# Side-chain substitutions in a minibinder against ribosomal protein uS7

The target is uS7, a protein of the small ribosomal subunit, from Wolbachia pipientis subsp. Culex pipiens.

Target sequence: MARRNKAKKRTSPDSRYGSVLLMRFINIIMKCGKKSIAEKIAYSALSLAEKKIGKDALSIFETAVENVTPSIEVRSRRIGGATYQVPVEIRQDRAISLALRWIARATSAARKKSGRTTVYCLQSEILDAYNKCGGAFKMCEEKYKMAEANKAFSHLRF

The starting design is a three-helix minibinder of 66 residues: SPFKELLESLRRRGFSDAEIDKLDRLIRRALENPGDPELPNKIMNVFIEAIQYGDVSAAKRDLRRI

A model of the two together, with the target as the first chain:
């Protein structure tokens, strides 16, 4: 595999739905370069979600991701040995990447906790995110709560 | 209050009652003494390390140093 240290990778659309967003998610859940396994997991989970809700699978996924996509975060920065807390707008590309990683992380946590299949846990997490609940949604809420906490400290400076 | 929910998030992540009580006292002190920017920054760093980065050990270590 040739590696380039400076170029940002472009994501091709997935083969079933033609979605770049879904392919980005497939790449995040892929292990050891085993793309076909990650595709099978994602497609199976979406098919189950579609069957349960009765809506287009890709539409369900897009809504789930949107519901857990953050707009702002607080970052800890170290400058000259001092730590600063800075509220920043999250660039859309990064915000979507965070949402996708949170769905993947919540799926893994659910699998470890329940012992159920990855397909079942992913389908459940996608449906929860679609309904504005679940592990990824909580991670998104926590980010807004950290921004609120930072703002509370800032109001006292004047 | 966002602090109550953030503290509960830390408790679910394995912070002890003593660690939570210390952080609660530090938050109250920071709110009562708004001229000290270092304390709020240290408090927020504990939340960011534990919640955003998922590094509970680093967050606990930093809390002990306050």
């Amino acid at each position: 595999m040739a590696r380039r240290n400076k170029a940002k990778k472009r994501t091709s659309p997935d083969s079933r739905y033609g979605s770049v967003l879904l392919m980005r998610f497939i790449n995040i859940i892929m292990k050891c370069g085993k793309k076909s396994i990650a595709e099978k997991i994602a497609y199976s989970a979406l098919s189950l979600a579609e069957k349960k809700i009765g809506k287009d699978a890709l539409s369900i996924f897009e809504t789930a991701v949107e519901n857990v996509t953050p707009s702002i975060e607080v970052r800890s920065r170290r400058i000259g040995g001092a730590t600063y807390q800075v509220p920043v707008e999250i660039r859309q590309d990064r915000a979507i990447s965070l949402a996708l990683r949170w769905i993947a992380r919540a799926t893994s946590a659910a699998r470890k906790k329940s012992g159920r299949t990855t397909v079942y846990c992913l389908q459940s997490e996608i449906l929860d995110a679609y309904n504005k609940c679940g592990g990824a949604f909580k991670m998104c809420e926590e980010k807004y709560k950290m921004a609120e906490a930072n703002k509370a400290f800032s109001h006292l400076r004047f | 209050s966002p602090f109550k929910e953030l503290l509960e998030s830390l408790r679910r992540r394995g912070f002890s009652d003593a660690e939570i009580d210390k952080l609660d006292r530090l938050i109250r002190r920071a709110l009562e003494n708004p001229g000290d920017p270092e304390l709020p920054n240290k408090i927020m760093n504990v939340f960011i390390e534990a919640i955003q980065y998922g590094d509970v050990s680093a967050a606990k270590r930093d809390l002990r140093r306050i």

The site combines a helical stretch of the target, E142 to R157, with strands carrying E73 to S76 and T83 to Q85. Below, residues numbered up to 66 belong to the binder, and higher numbers to the target. All structures and binding outcomes are computed, and none has been checked by experiment. Each step modifies the current lead, the best design so far.

## Step 1: R12E, I48V and Q52T

The binder with R12E, I48V and Q52T is a stronger predicted hit than the start and becomes the current lead. On helix 3, I48 lay against the target's V74 and S76; the shorter valine nestles among V74, R75, Q85 and M146. T52 gives up glutamine's contacts with K143 and M146 for a hydrogen bond to the V74 backbone, and the binder's Y53 now engages R75 and S76. Position 12, on helix 1, goes from grazing E142 to no lasting contact. A closer fit to the strands may explain the gain, though no substitution can be credited alone.

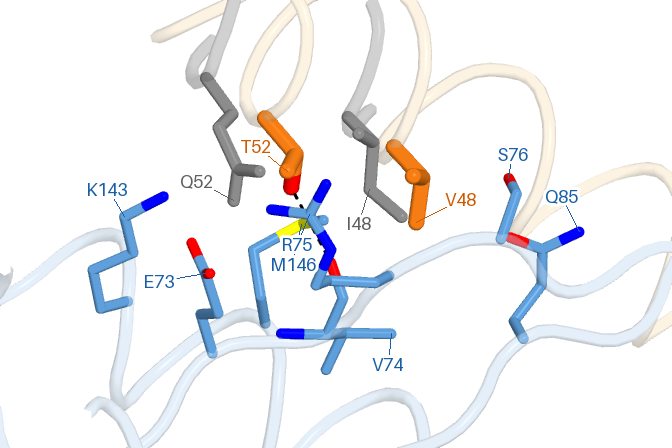
I48V and Q52T near the target's V74, R75, Q85 and M146, with old side chains gray, new ones orange and target residues blue. Here and below, any dashes link polar atoms that lie close in one sampled model; only those that persist from model to model count as bonds in the text.

## Step 2: N45Q, I51L and T52Q

The N45Q, I51L, T52Q variant is predicted to bind worse than the current lead. On helix 3, Q45 keeps the hydrogen bond to Q85, and Q52 keeps the one to V74 while reaching K143 and M146. However, L51 loses isoleucine's contact with E142, and the binder's F47 and V48 slip off M146 and R75, respectively. The extra polar contact may not make up for looser packing.

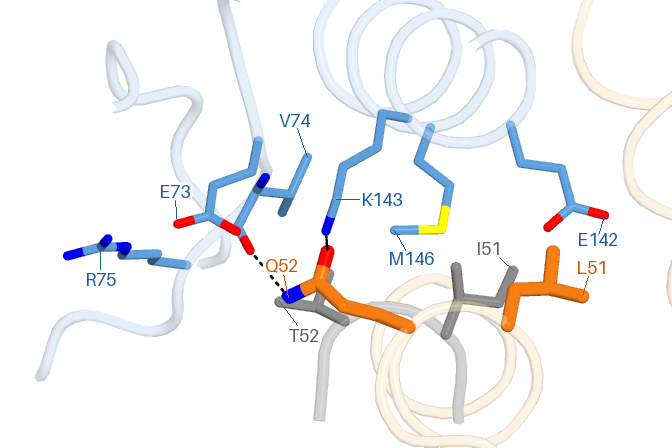
T52Q and I51L near the target's V74, E142, K143 and M146.

## Step 3: I43M, F47Y and I51E

With I43M, F47Y and I51E, the binder is expected to bind far less readily, and no reliable complex emerges. In the current lead, these helix 3 residues cover the target's F153 (I43), M146 (F47 and I51) and E142 (I51). Adding a hydroxyl and a charge to this greasy surface could be costly, especially beside the acidic E142, but the effects cannot be separated.

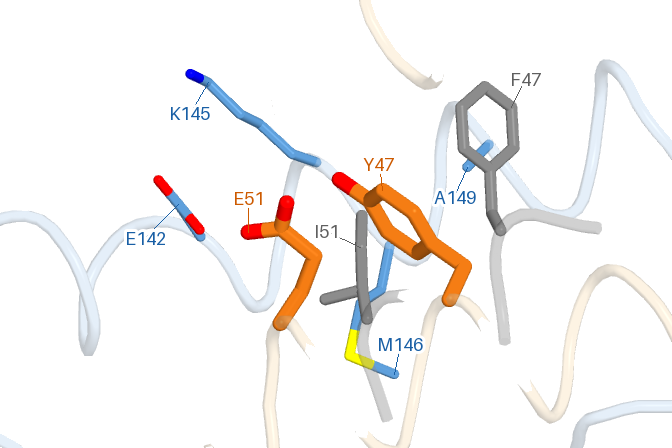
I51E and F47Y near the target's E142, K145, M146 and A149.

## Step 4: P40F

The binder with P40F is a weaker predicted hit than the current lead. Like proline, the phenylalanine on helix 3 touches the target's F153, and it adds N150. Meanwhile, A30 and L31 of helix 2 lose F153, suggesting that the larger ring crowds out its neighbours.

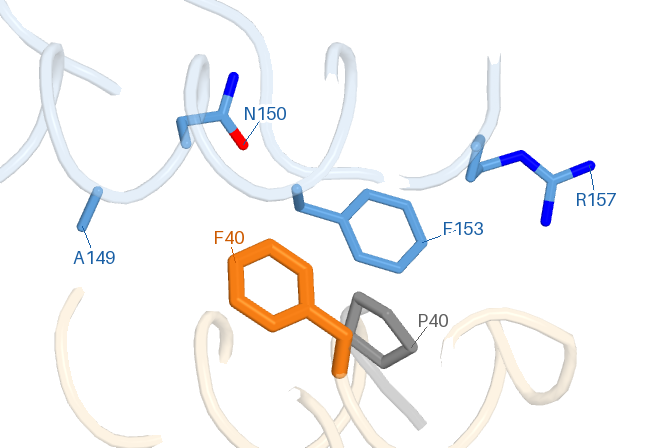
P40F near the target's N150 and F153.

## Step 5: T52D

The T52D variant binds worse in the prediction. Aspartate forms a salt bridge with the target's K143 and touches M146, but threonine's hydrogen bond to the V74 backbone disappears, as does V48's packing there. An exposed salt bridge competes with water and seems a poor trade for holding the strand.

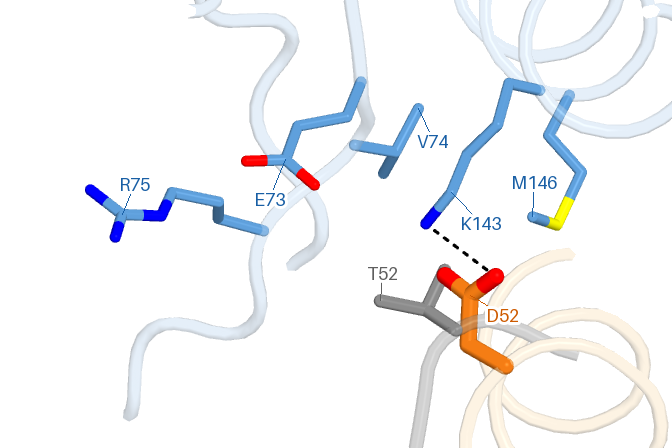
T52D near the target's V74, K143 and M146.

## Step 6: R13G, V48L and Y53L

Carrying R13G, V48L and Y53L, the binder is predicted to bind far less readily. On helix 1, G13 escapes arginine's like-charge approach to the target's R105 but forfeits the salt bridge with E142. L48 retains only M146, L53 loses tyrosine's hold on R75 and S76, and T52 releases V74. Lost strand contacts probably matter, although glycine may also loosen its helix.

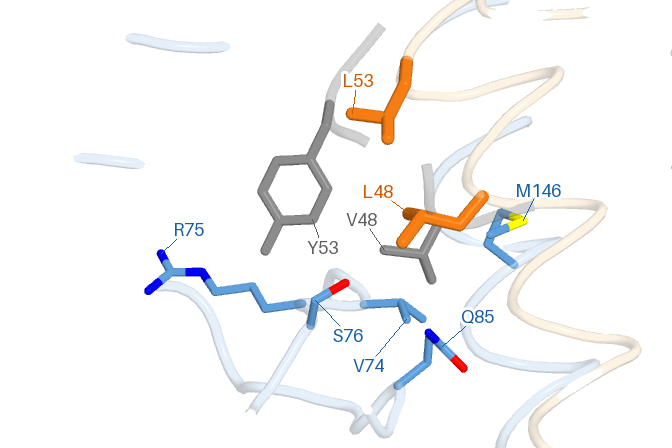
V48L and Y53L near the target's V74, R75, S76 and M146.

## Step 7: L6A, N45Q and T52V

The binder with L6A, N45Q and T52V is a far weaker predicted hit, with no dependable placement on the target. Alanine shortens a helix 1 side chain that packed against K145 and M146, glutamine lengthens the partner of Q85, and valine keeps threonine's shape without its hydroxyl. Lost packing or lost hydrogen bonding could each contribute.

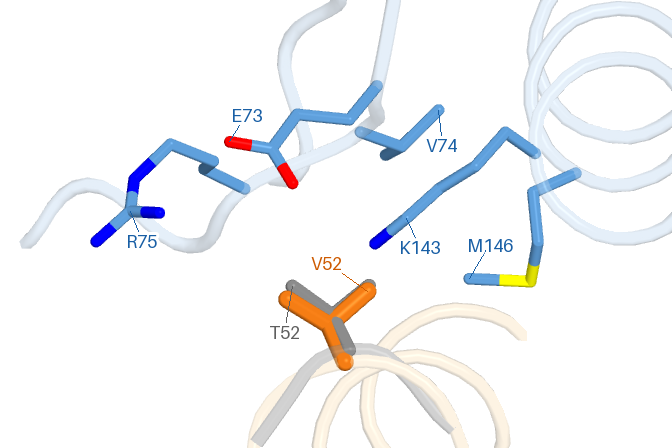
T52V laid onto the earlier design's pose, near the target's V74, K143 and M146.

## Step 8: N45Q

The N45Q variant is predicted to bind better and becomes the current lead. Asparagine hydrogen-bonded to the target's Q85; glutamine, one methylene longer, reaches both Q85 and S76, plausibly tying the binder to both strands. The binder's N41 also exchanges its hydrogen bond to T83 for bonds to Q85 and R157. The setbacks in steps 2 and 7 therefore probably came from the accompanying substitutions.

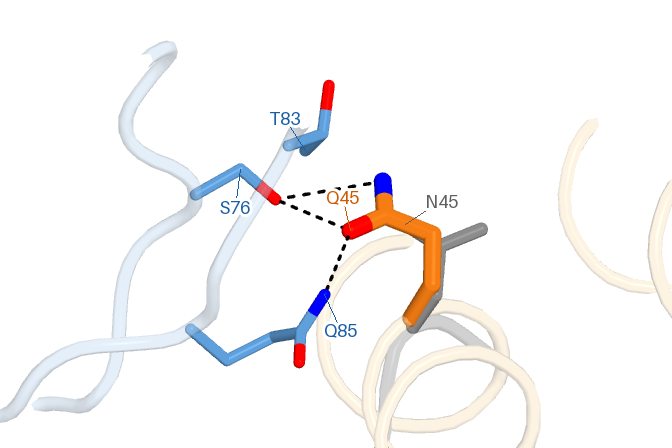
N45Q near the target's S76, T83 and Q85.

## Step 9: A30M, P40F and Q45N

With A30M, P40F and Q45N, the binder is expected to bind far less readily than the current lead. Position 30, on helix 2, shifts from the target's F153 to L156. F40 spreads over N150, F153 and R157, while I43 loses F153, and N45 keeps Q85 but drops S76. This fits the earlier hints of crowding around F153 and of useful reach at 45.

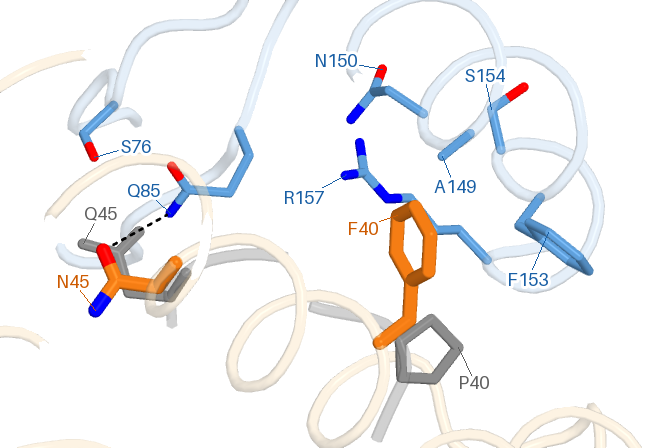
P40F and Q45N near the target's S76, Q85, N150, F153 and R157.

## Step 10: F47N

The binder with F47N is a far weaker predicted hit. Asparagine still touches the target's M146, and N41 swaps Q85 and R157 for T83, but these contacts hardly explain so large a drop. A small polar amide probably covers methionine less well than a phenyl ring, and may support the binder's own core less well too.

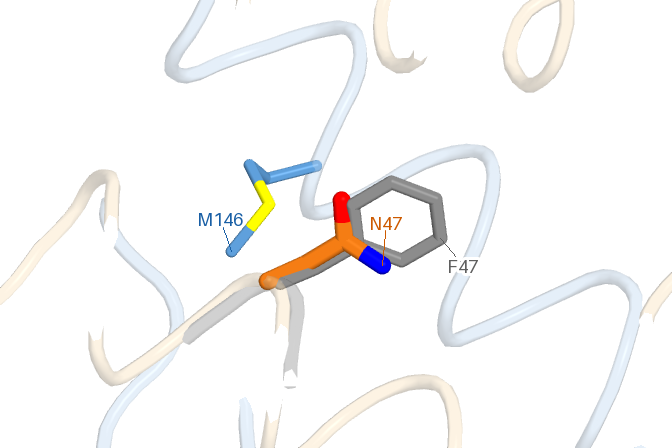
F47N beside the target's M146.

## Step 11: V48A

The V48A variant is predicted to bind far worse. Valine sat among the target's V74, R75, Q85 and M146, whereas alanine only brushes Q85 and M146. T52 also loses its hydrogen bond to V74. Removing two methyl groups appears to leave a gap between the target's strands and helix.

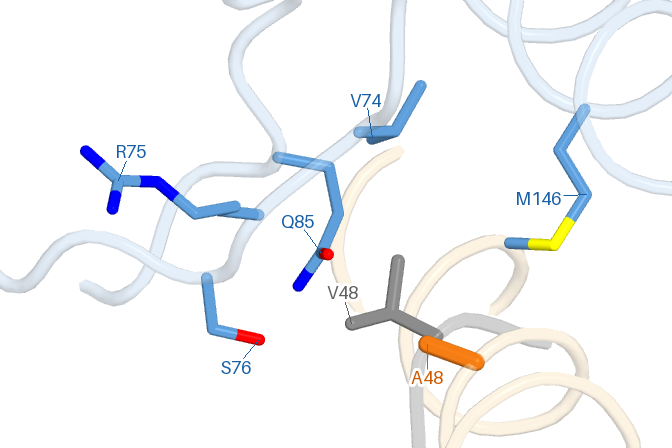
V48A near the target's V74, R75, Q85 and M146.

## Step 12: F3W, E5D and L31F

With F3W, E5D and L31F, the binder is expected to bind about as before, so the current lead stays. On helix 1, W3 keeps the target's A149 and F153 but loses A152, and D5 preserves the salt bridge with K145. On helix 2, F31 keeps F153 and gains L156, which the binder's P34 releases. This edge seems tolerant of similar chemistry, though opposing effects could cancel.

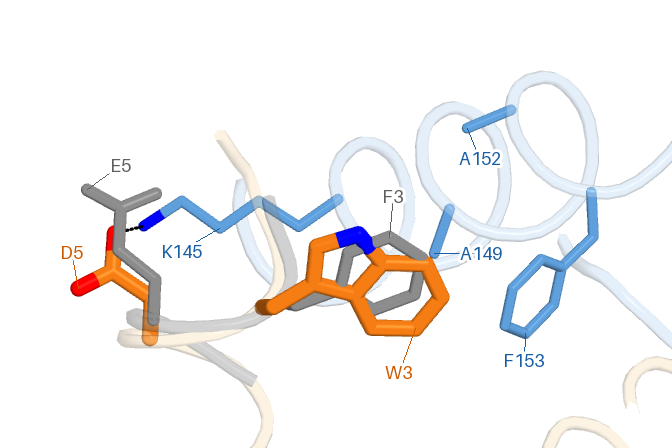
F3W and E5D near the target's K145, A149, A152 and F153.

## Step 13: M44A

The binder with M44A is a far weaker predicted hit. Methionine stretches from helix 3 across the target's Q85, A149, N150 and F153, while alanine reaches only Q85. The binder's A30 loses F153 as well. A long, flexible, nonpolar side chain appears to be needed to fill the middle of the interface.

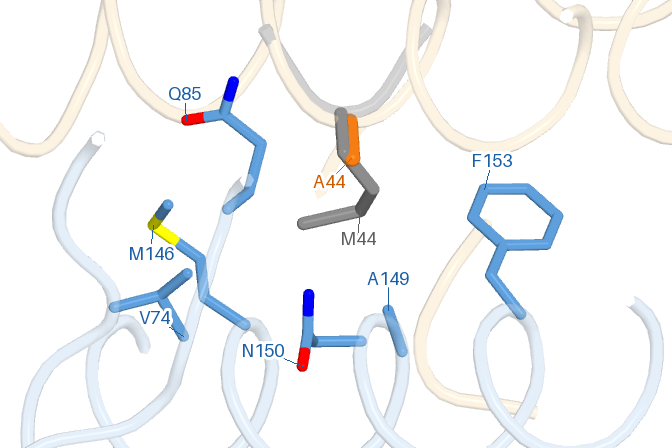
M44A near the target's Q85, A149, N150 and F153.

## Step 14: P40Q, F47Y and Y53F

The P40Q, F47Y, Y53F variant is predicted to bind far worse, yielding no trustworthy complex. It adds polar groups at positions that faced the target's nonpolar F153 and M146, and removes a hydroxyl beside S76. F47Y also featured in step 3, which raises suspicion without establishing blame.

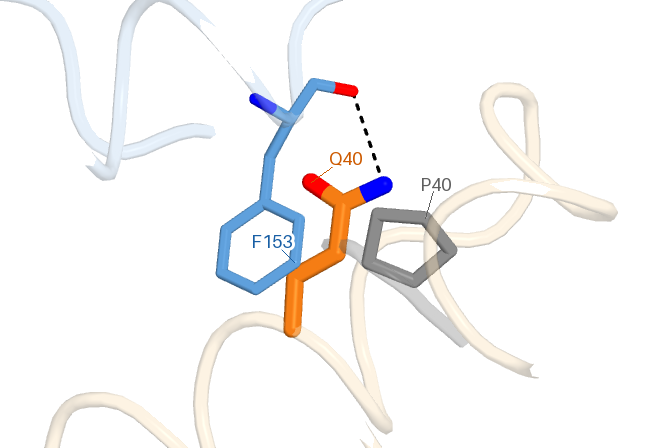
P40Q beside the target's F153.

## Step 15: F47K

With F47K, the binder is expected to bind far less readily and finds no convincing pose. Lysine replaces the ring that covered the target's M146 with a charged chain, likely costly to bury. As with asparagine, the result suggests that this position needs nonpolar bulk.

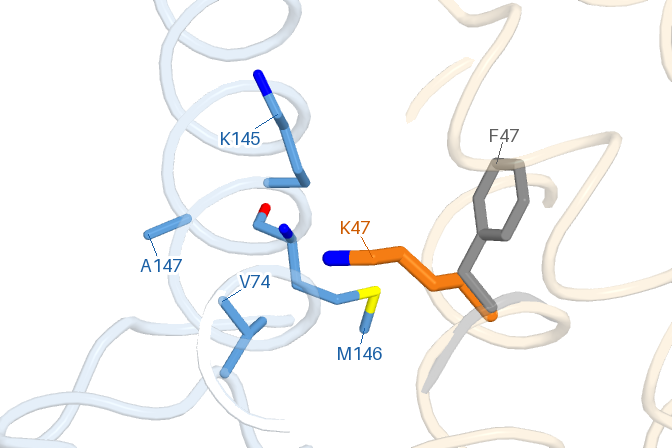
F47K laid onto the earlier design's pose, near the target's K145 and M146.

## Step 16: Y53F

The binder with Y53F is a far weaker predicted hit. Tyrosine packs against the target's R75 and S76 and hydrogen-bonds to the S76 backbone; phenylalanine makes no lasting contact, and V48 loses V74 and R75. Since only the hydroxyl is removed, it probably anchors the ring to the strand. Leucine in step 6 lacked it too.

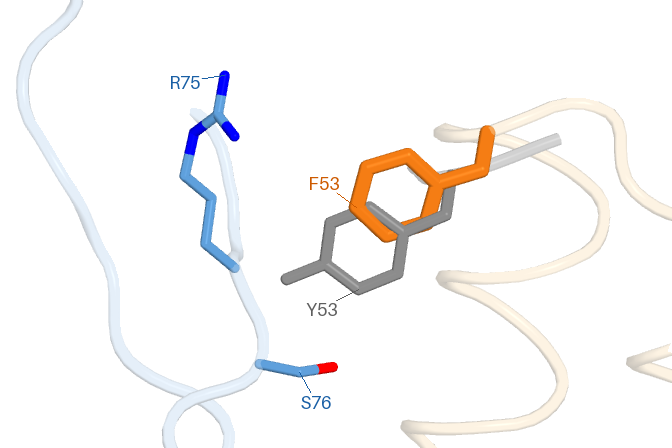
Y53F near the target's R75 and S76.

## Step 17: V48I

The V48I variant is predicted to bind far worse. Isoleucine, the starting residue here, keeps the target's V74, Q85 and M146 but loses R75. Around it, F47 leaves M146, T52 releases the V74 backbone and Y53 stops packing on R75. One extra carbon seems enough to keep helix 3 from seating closely.

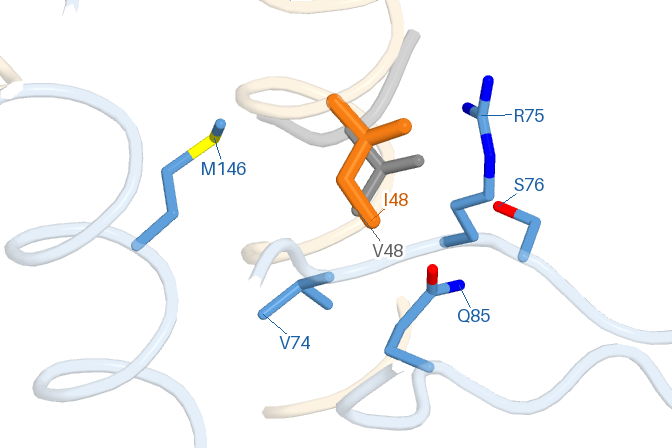
V48I near the target's V74, R75, Q85 and M146.

## The final design

The best design overall comes from step 8. It carries R12E, N45Q, I48V and Q52T, has a confidently modelled interface, and is predicted to bind far better than the start.

Final sequence: SPFKELLESLRERGFSDAEIDKLDRLIRRALENPGDPELPNKIMQVFVEAITYGDVSAAKRDLRRI

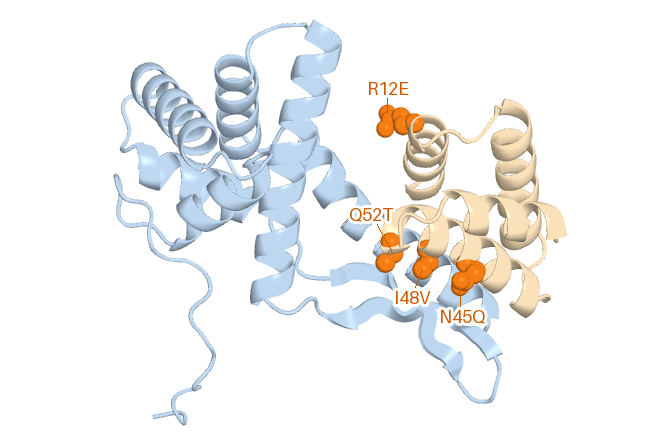
The whole final complex, with the target pale blue, the binder pale orange and side chains that differ from the start as orange spheres.

## What this target wants from a binder

The predictions favor a helix 3 that joins the target's helical face to its strands. Its nonpolar centre needs a long side chain such as M44 across A149, N150 and F153, a nonpolar ring such as F47 on M146, and valine at 48, where both alanine and isoleucine fare far worse.

Along the strands, they favor well-placed hydrogen-bonding groups: Q45 for S76 and Q85, T52 for the V74 backbone, and Y53 for the S76 backbone. Around F153, compact P40 appears to leave room for A30, L31 and I43. Helix 1 adds packing from F3 and L6 and salt bridges from E5 to K145 and R13 to E142, though none of these is tested singly.

The changes to avoid, by these predictions, are a polar or charged residue at 47, shrinking 44, resizing 48, a bulky ring at 40, removing the hydroxyl at 53, and trading the backbone hydrogen bond at 52 for a salt bridge.